# Editing a nanobody against an M67 family metallopeptidase

The target is an M67 family metallopeptidase from a Planctomycetota bacterium.

Target sequence: MLEVARSIYEEMVAHAERAYPDECCGVMVGRLLGETNRVERIFEAANVAEVRRRDRFEMDPGGILVADGWARANGMDVVGFYHSHPDHPPVPSATDNERARPGFHDGYSFLILSIQKGKHAGGRSWTLSGDRLADEPLQIVAGR

Starting nanobody, numbered sequentially along the chain: EVQLVESGGGLVQAGGSLRLSCVASGITLEDSYTAWYRQPPGNERDWVATIYDGRTYYADSVKGRFTVSRDNAKNTLYLQMNSLEPEDTATYYCWDFPNRIWGQGTLVTVSS

Every structure and binding outcome here is a computed prediction, with no affinity measurement behind it.

## The CDR2 and CDR3 contacts

Trial 1 makes the binder edits D53I and W95D. Asp53 in CDR2 rests against target Pro61, while Trp95 in CDR3 hydrogen-bonds to target Asp68 and lies against target Arg72. With these edits in place, the binder is predicted to badly underperform the running best, the starting design. No reliable binding position emerges. Asp95 would replace a hydrogen-bond donor with a negative charge beside the target's aspartate, a plausible source of repulsion.

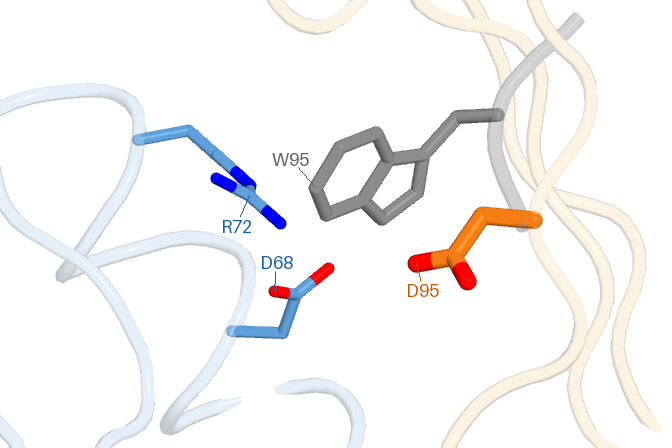
W95D beside target Asp68 and Arg72, with the old side chain gray, the new one orange and target residues blue. Each close-up shows one of several predicted models, with close polar atoms joined by dashes; a bond that most other predictions lack is treated as absent in the text.

Trial 2 combines T50S, R55Y and R100M. In CDR2, Thr50 grazes target Leu65, and Arg55 grazes target Asp60 and Pro61. Arg100 in CDR3 contacts target Leu32 and Tyr108 and hydrogen-bonds to the target's Val78 backbone. One would expect this variant to bind far more weakly than the running best. Its placement is uncertain. Methionine offers a long side chain but cannot donate arginine's hydrogen bond, which may contribute.

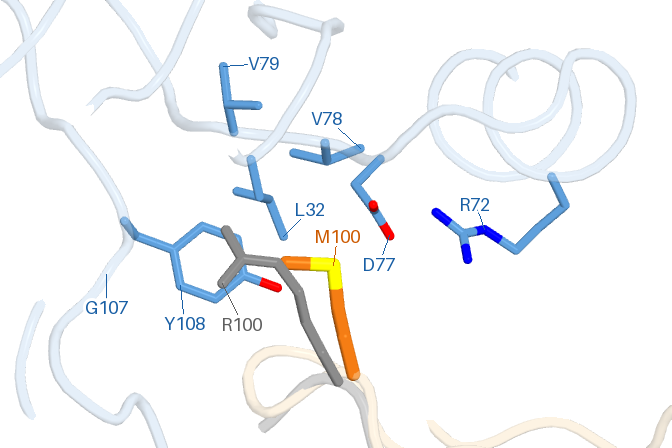
R100M, overlaid on the earlier pose, near target Leu32, Val78 and Tyr108.

Trial 3 pairs R55Y with R100K, replacing the same two arginines, one at the rim and one against target Leu32, Val78 and Tyr108. With this pair, predicted binding weakens sharply, and again no dependable complex forms. Keeping a positive charge at 100 is not enough here, though the shared R55Y could explain both results.

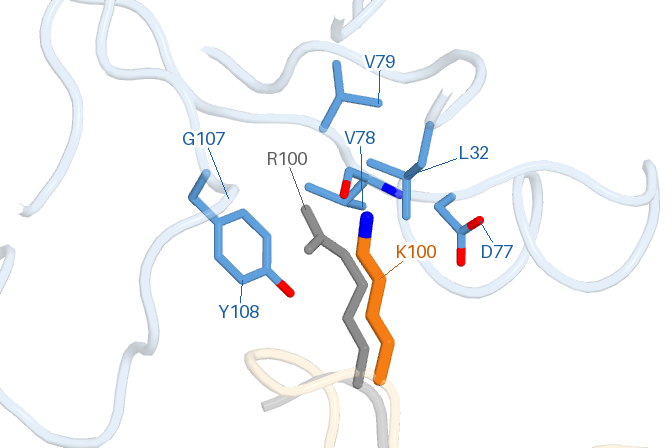
R100K, overlaid on the earlier pose, near target Leu32, Asp77, Val78 and Tyr108.

## CDR1 and the CDR3 core

Trial 4 introduces I27L, Y33H and F97Y. In CDR1, Ile27 brushes target His105, and Tyr33 covers Ile64 and Leu65 on a target helix. Phe97 in CDR3 nestles among target Ile64, Asp68, Val78 and Phe81, its backbone hydrogen-bonding to target Tyr108. The variant binds much worse, according to the prediction, and cannot be placed with confidence. Both ring changes add polarity against largely nonpolar surfaces, and the hydroxyl of Tyr97 may also crowd its site.

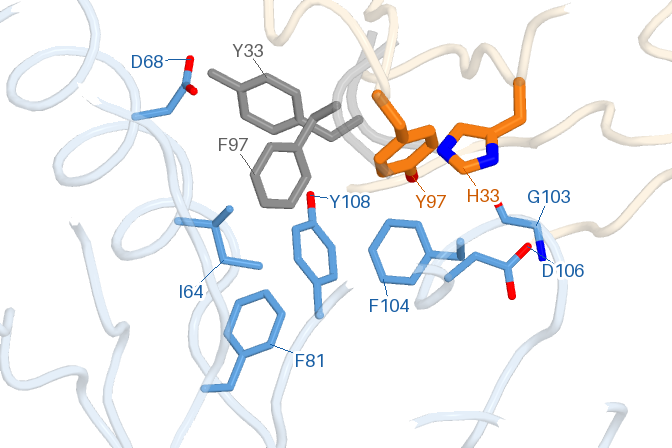
F97Y and Y33H near target Ile64, Asp68, Phe81 and Tyr108.

Trial 5 makes E30S, Y52L and F97L. Glu30 in CDR1 has no lasting contact, Tyr52 in CDR2 leans on target Pro61 and Ile64, and Phe97 occupies the site by target Val78. Honestly, this mutant looks like a large improvement in predicted binding, and it becomes the running best.

Ser30 also stays clear of the target, and Leu52 retains only target Pro61. Leu97 touches target Asp68 and Val78 and keeps the backbone bond to target Tyr108. Binder Arg100 gains target Asp77, while binder Asn99 loses its bond to target Gly103 and its close fit against target His105. Smaller side chains may let the surfaces settle together better, but no single edit can take the credit.

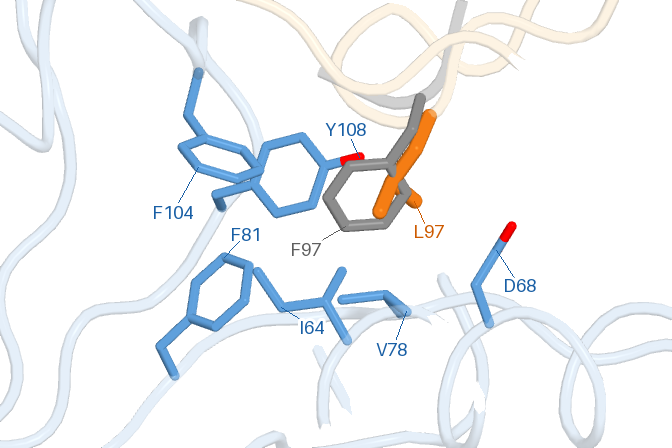
F97L among target Ile64, Asp68, Val78, Phe81 and Tyr108.

Trial 6 tries L97N and P98Y. Leu97 sits against target Asp68 and Val78, and Pro98 against the target loop at Gly103 and Phe104. Both binder backbones hydrogen-bond to target Tyr108. With these edits in place, the modelled binder falls far short of the running best and finds no convincing position. Asparagine may be too polar beside the valine, while tyrosine adds bulk and removes proline's restraint on CDR3.

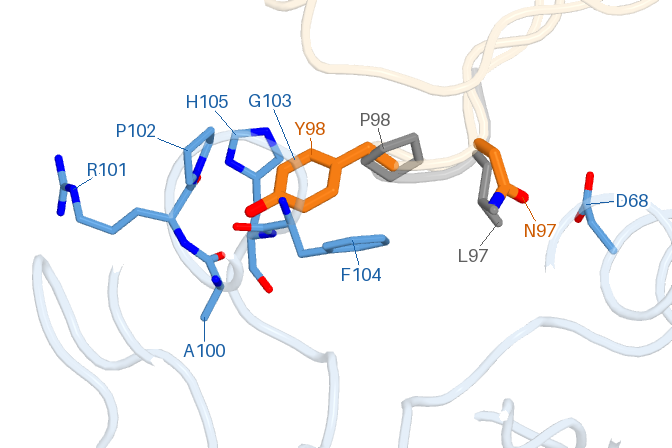
L97N and P98Y, overlaid on the earlier pose, near target Asp68, Gly103 and Phe104.

Trial 7 combines W95N and N99H. Trp95 engages target Asp68 and Arg72, whereas Asn99 only skims target His105. Compared with the running best, one would expect much weaker binding. The complex is poorly defined. Asparagine can donate a hydrogen bond, but probably lacks the reach and broad face of tryptophan.

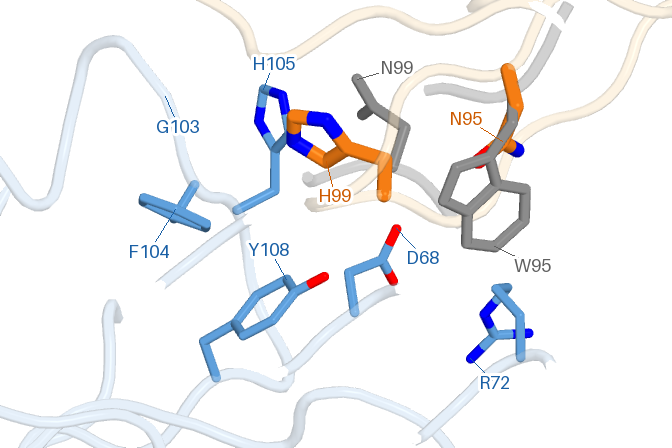
W95N and N99H, overlaid on the earlier pose, near target Asp68, Arg72 and His105.

Trial 8 makes D53Y and L97K, changing the residue against target Pro61 and the one between target Asp68 and Val78. With these edits, computed binding drops steeply, and no trustworthy arrangement appears. Lysine might pair with the aspartate, but burying its charge in a partly nonpolar site could cost more than it returns.

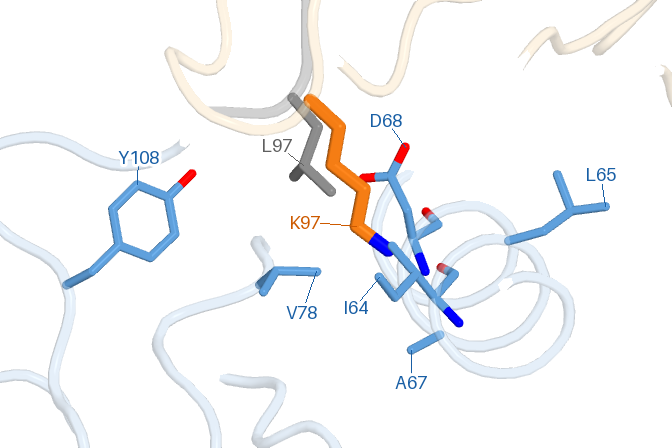
L97K, overlaid on the earlier pose, near target Ile64, Asp68 and Val78.

## The Leu65 patch and the Gly103 loop

Trial 9 pairs Y57K with N99E. Tyr57 in CDR2 covers target Leu65, and Asn99 lightly touches target His105. The variant is predicted to bind far worse, with no clear docking position. A charged, flexible lysine is probably a poor substitute for a ring against leucine, though the effect of Glu99 cannot be separated.

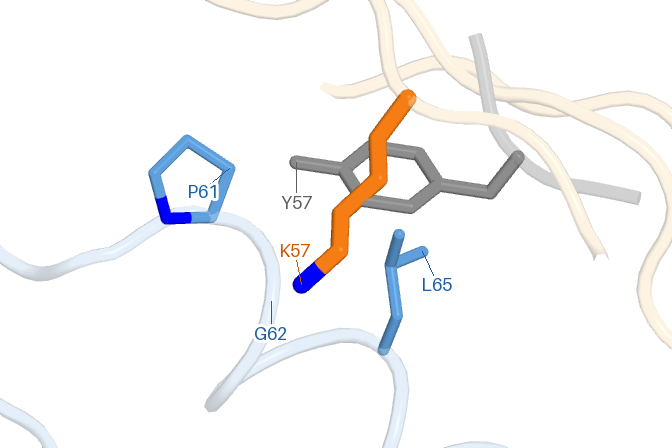
Y57K near target Pro61, Gly62 and Leu65.

Trial 10 tries Y57M and P98R, altering Tyr57 on target Leu65 and Pro98 on target Gly103 and Phe104. Frankly, the modelled mutant looks like a long step backward. Its orientation is unresolved. Methionine stays nonpolar but lacks a flat ring, and arginine may fit poorly where compact proline meets the loop.

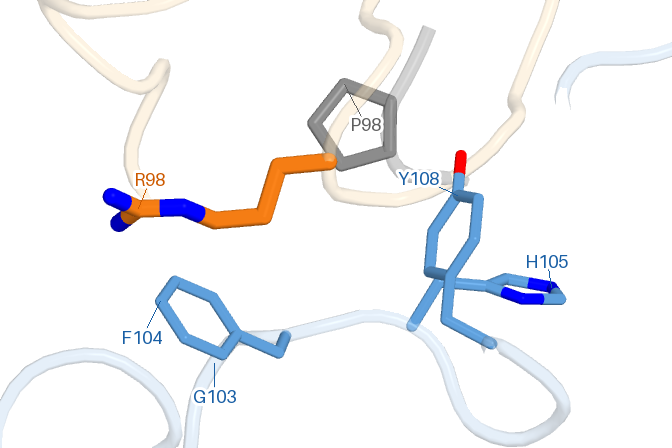
P98R near target Gly103, Phe104, His105 and Tyr108.

Trial 11 makes Y57V and P98S, at those same contacts with target Leu65 and the Gly103 loop. With these edits in place, the binder is expected to trail the running best by a wide margin.

Val57 only grazes target Pro61 and Leu65. Ser98 touches target Gly103 and hydrogen-bonds to its backbone, but loses target Phe104 and Tyr108. Binder Tyr37 gains a hydrogen bond to target Asp68, while binder Asp53 leaves target Pro61. The new bonds apparently cannot repay the lost contacts.

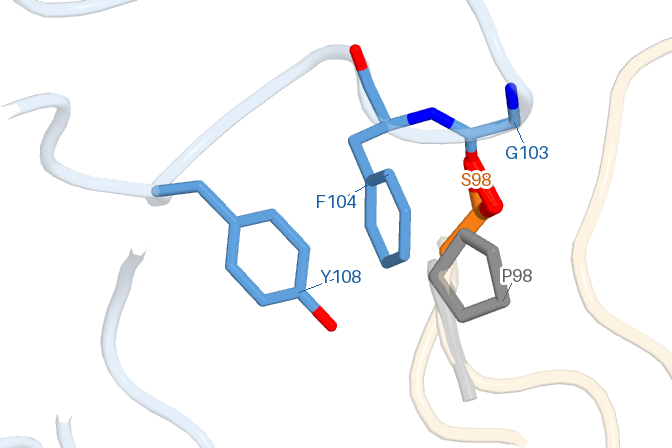
P98S beside target Gly103, Phe104 and Tyr108.

## The CDR1 rim and the Tyr108 contacts

Trial 12 combines I27L, L97M and R100K. Ile27 now has no persistent contact, and Leu97 meets target Asp68 and Val78. Arg100 lies against target Leu32, Asp77 and Tyr108, hydrogen-bonding to the last and to the target's Val78 backbone. One would expect this variant to bind much less tightly than the running best.

Leu27 stays away, and Met97 adds target Ile64. Lys100 retains target Leu32 and Asp77 but loses the Tyr108 contact and arginine's hydrogen bonds. Binder Pro98 also loses target Gly103 and its bond to target Tyr108. This suggests that arginine's flat guanidinium group supplies more than charge.

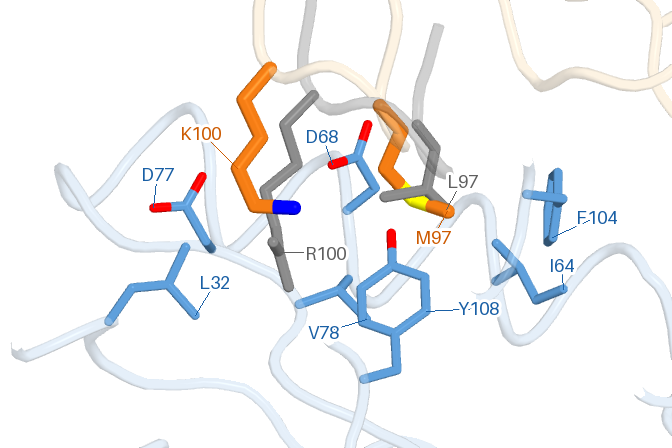
R100K and L97M near target Leu32, Ile64, Asp77, Val78 and Tyr108.

Trial 13 makes D31I and L52V. Asp31 in CDR1 brushes target Pro102 and Gly103, and Leu52 rests on target Pro61. With these edits, predicted binding improves, and both are carried into the running best. Ile31 and Val52 touch the same partners as before, so the contacts do not explain the gain.

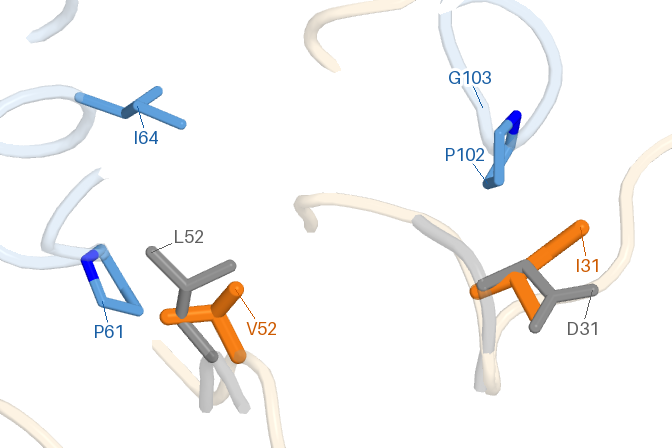
L52V and D31I near target Pro61, Ile64, Pro102 and Gly103.

Trial 14 tries D53N and L97V. Asp53 touches target Pro61. Leu97 now contacts target Asp68, Val78 and Phe104, with its backbone bonded to target Tyr108. The variant binds far worse, by the computed estimate.

Asn53 keeps its contact but gives up the negative charge. Val97 keeps target Asp68 and the backbone bond but loses target Val78 and Phe104, and binder Arg100 loses its bond to target Tyr108. Valine may be too short to fill this site.

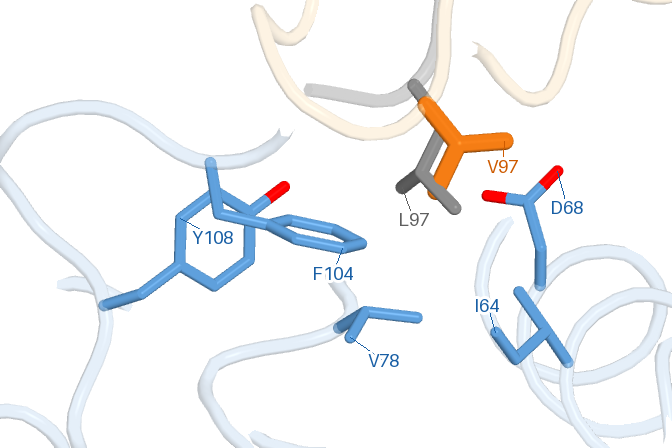
L97V near target Asp68, Val78, Phe104 and Tyr108.

Trial 15 makes I31D and T34L in CDR1. Ile31 skims target Pro102 and Gly103, while Thr34 has no regular contact. Honestly, the mutant looks like an improvement in predicted binding, and both edits are kept.

Neither new residue holds a contact, but others shift. Binder Ser32 gains a hydrogen bond to the target's Pro102 backbone, binder Tyr33 gains one to target Asp68, and binder Val52 reaches target Ile64. Binder Arg100 loses target Asp77. Leu34 may reposition CDR1 indirectly, though the restored Asp31 could contribute.

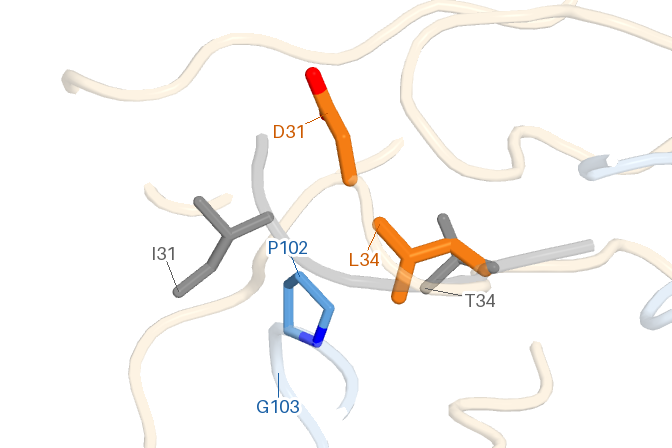
I31D and T34L, with target Pro102 and Gly103.

## The whole interface

The best design overall comes from trial 15. It carries E30S, T34L, Y52V and F97L, and is predicted to bind far better than the start, with a confidently modelled interface.

Its sequence: EVQLVESGGGLVQAGGSLRLSCVASGITLSDSYLAWYRQPPGNERDWVATIVDGRTYYADSVKGRFTVSRDNAKNTLYLQMNSLEPEDTATYYCWDLPNRIWGQGTLVTVSS

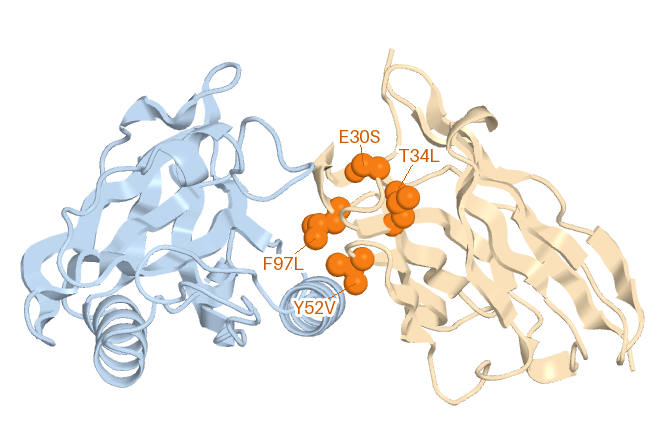
The final complex, with the target pale blue, the binder pale orange and side chains that differ from the start as orange spheres.

Every trial changes several residues, so preferences at single positions are inferences. Along the target helix, the predictions favor nonpolar cover: aromatic binder Tyr33, Trp47 and Tyr57 over target Leu65, and compact binder Val52 against target Pro61 and Ile64. Binder Tyr33 and Trp95 supply hydrogen bonds to target Asp68, and Trp95 joins framework Tyr37 and Trp102 around target Arg72. Binder Asp53 forms a salt bridge with target Arg101.

In CDR3, they favor a medium-sized leucine at 97 against target Val78 and Phe104, and proline at 98 against the target's Gly103 loop. Arginine suits 100, where it hydrogen-bonds to target Tyr108 and the backbones of target Val78 and Gly107.

The predictions argue against polar, charged or undersized side chains at 97, losing the rings at 57, 95 or 98, replacing Asp53, and treating lysine as a stand-in for Arg100.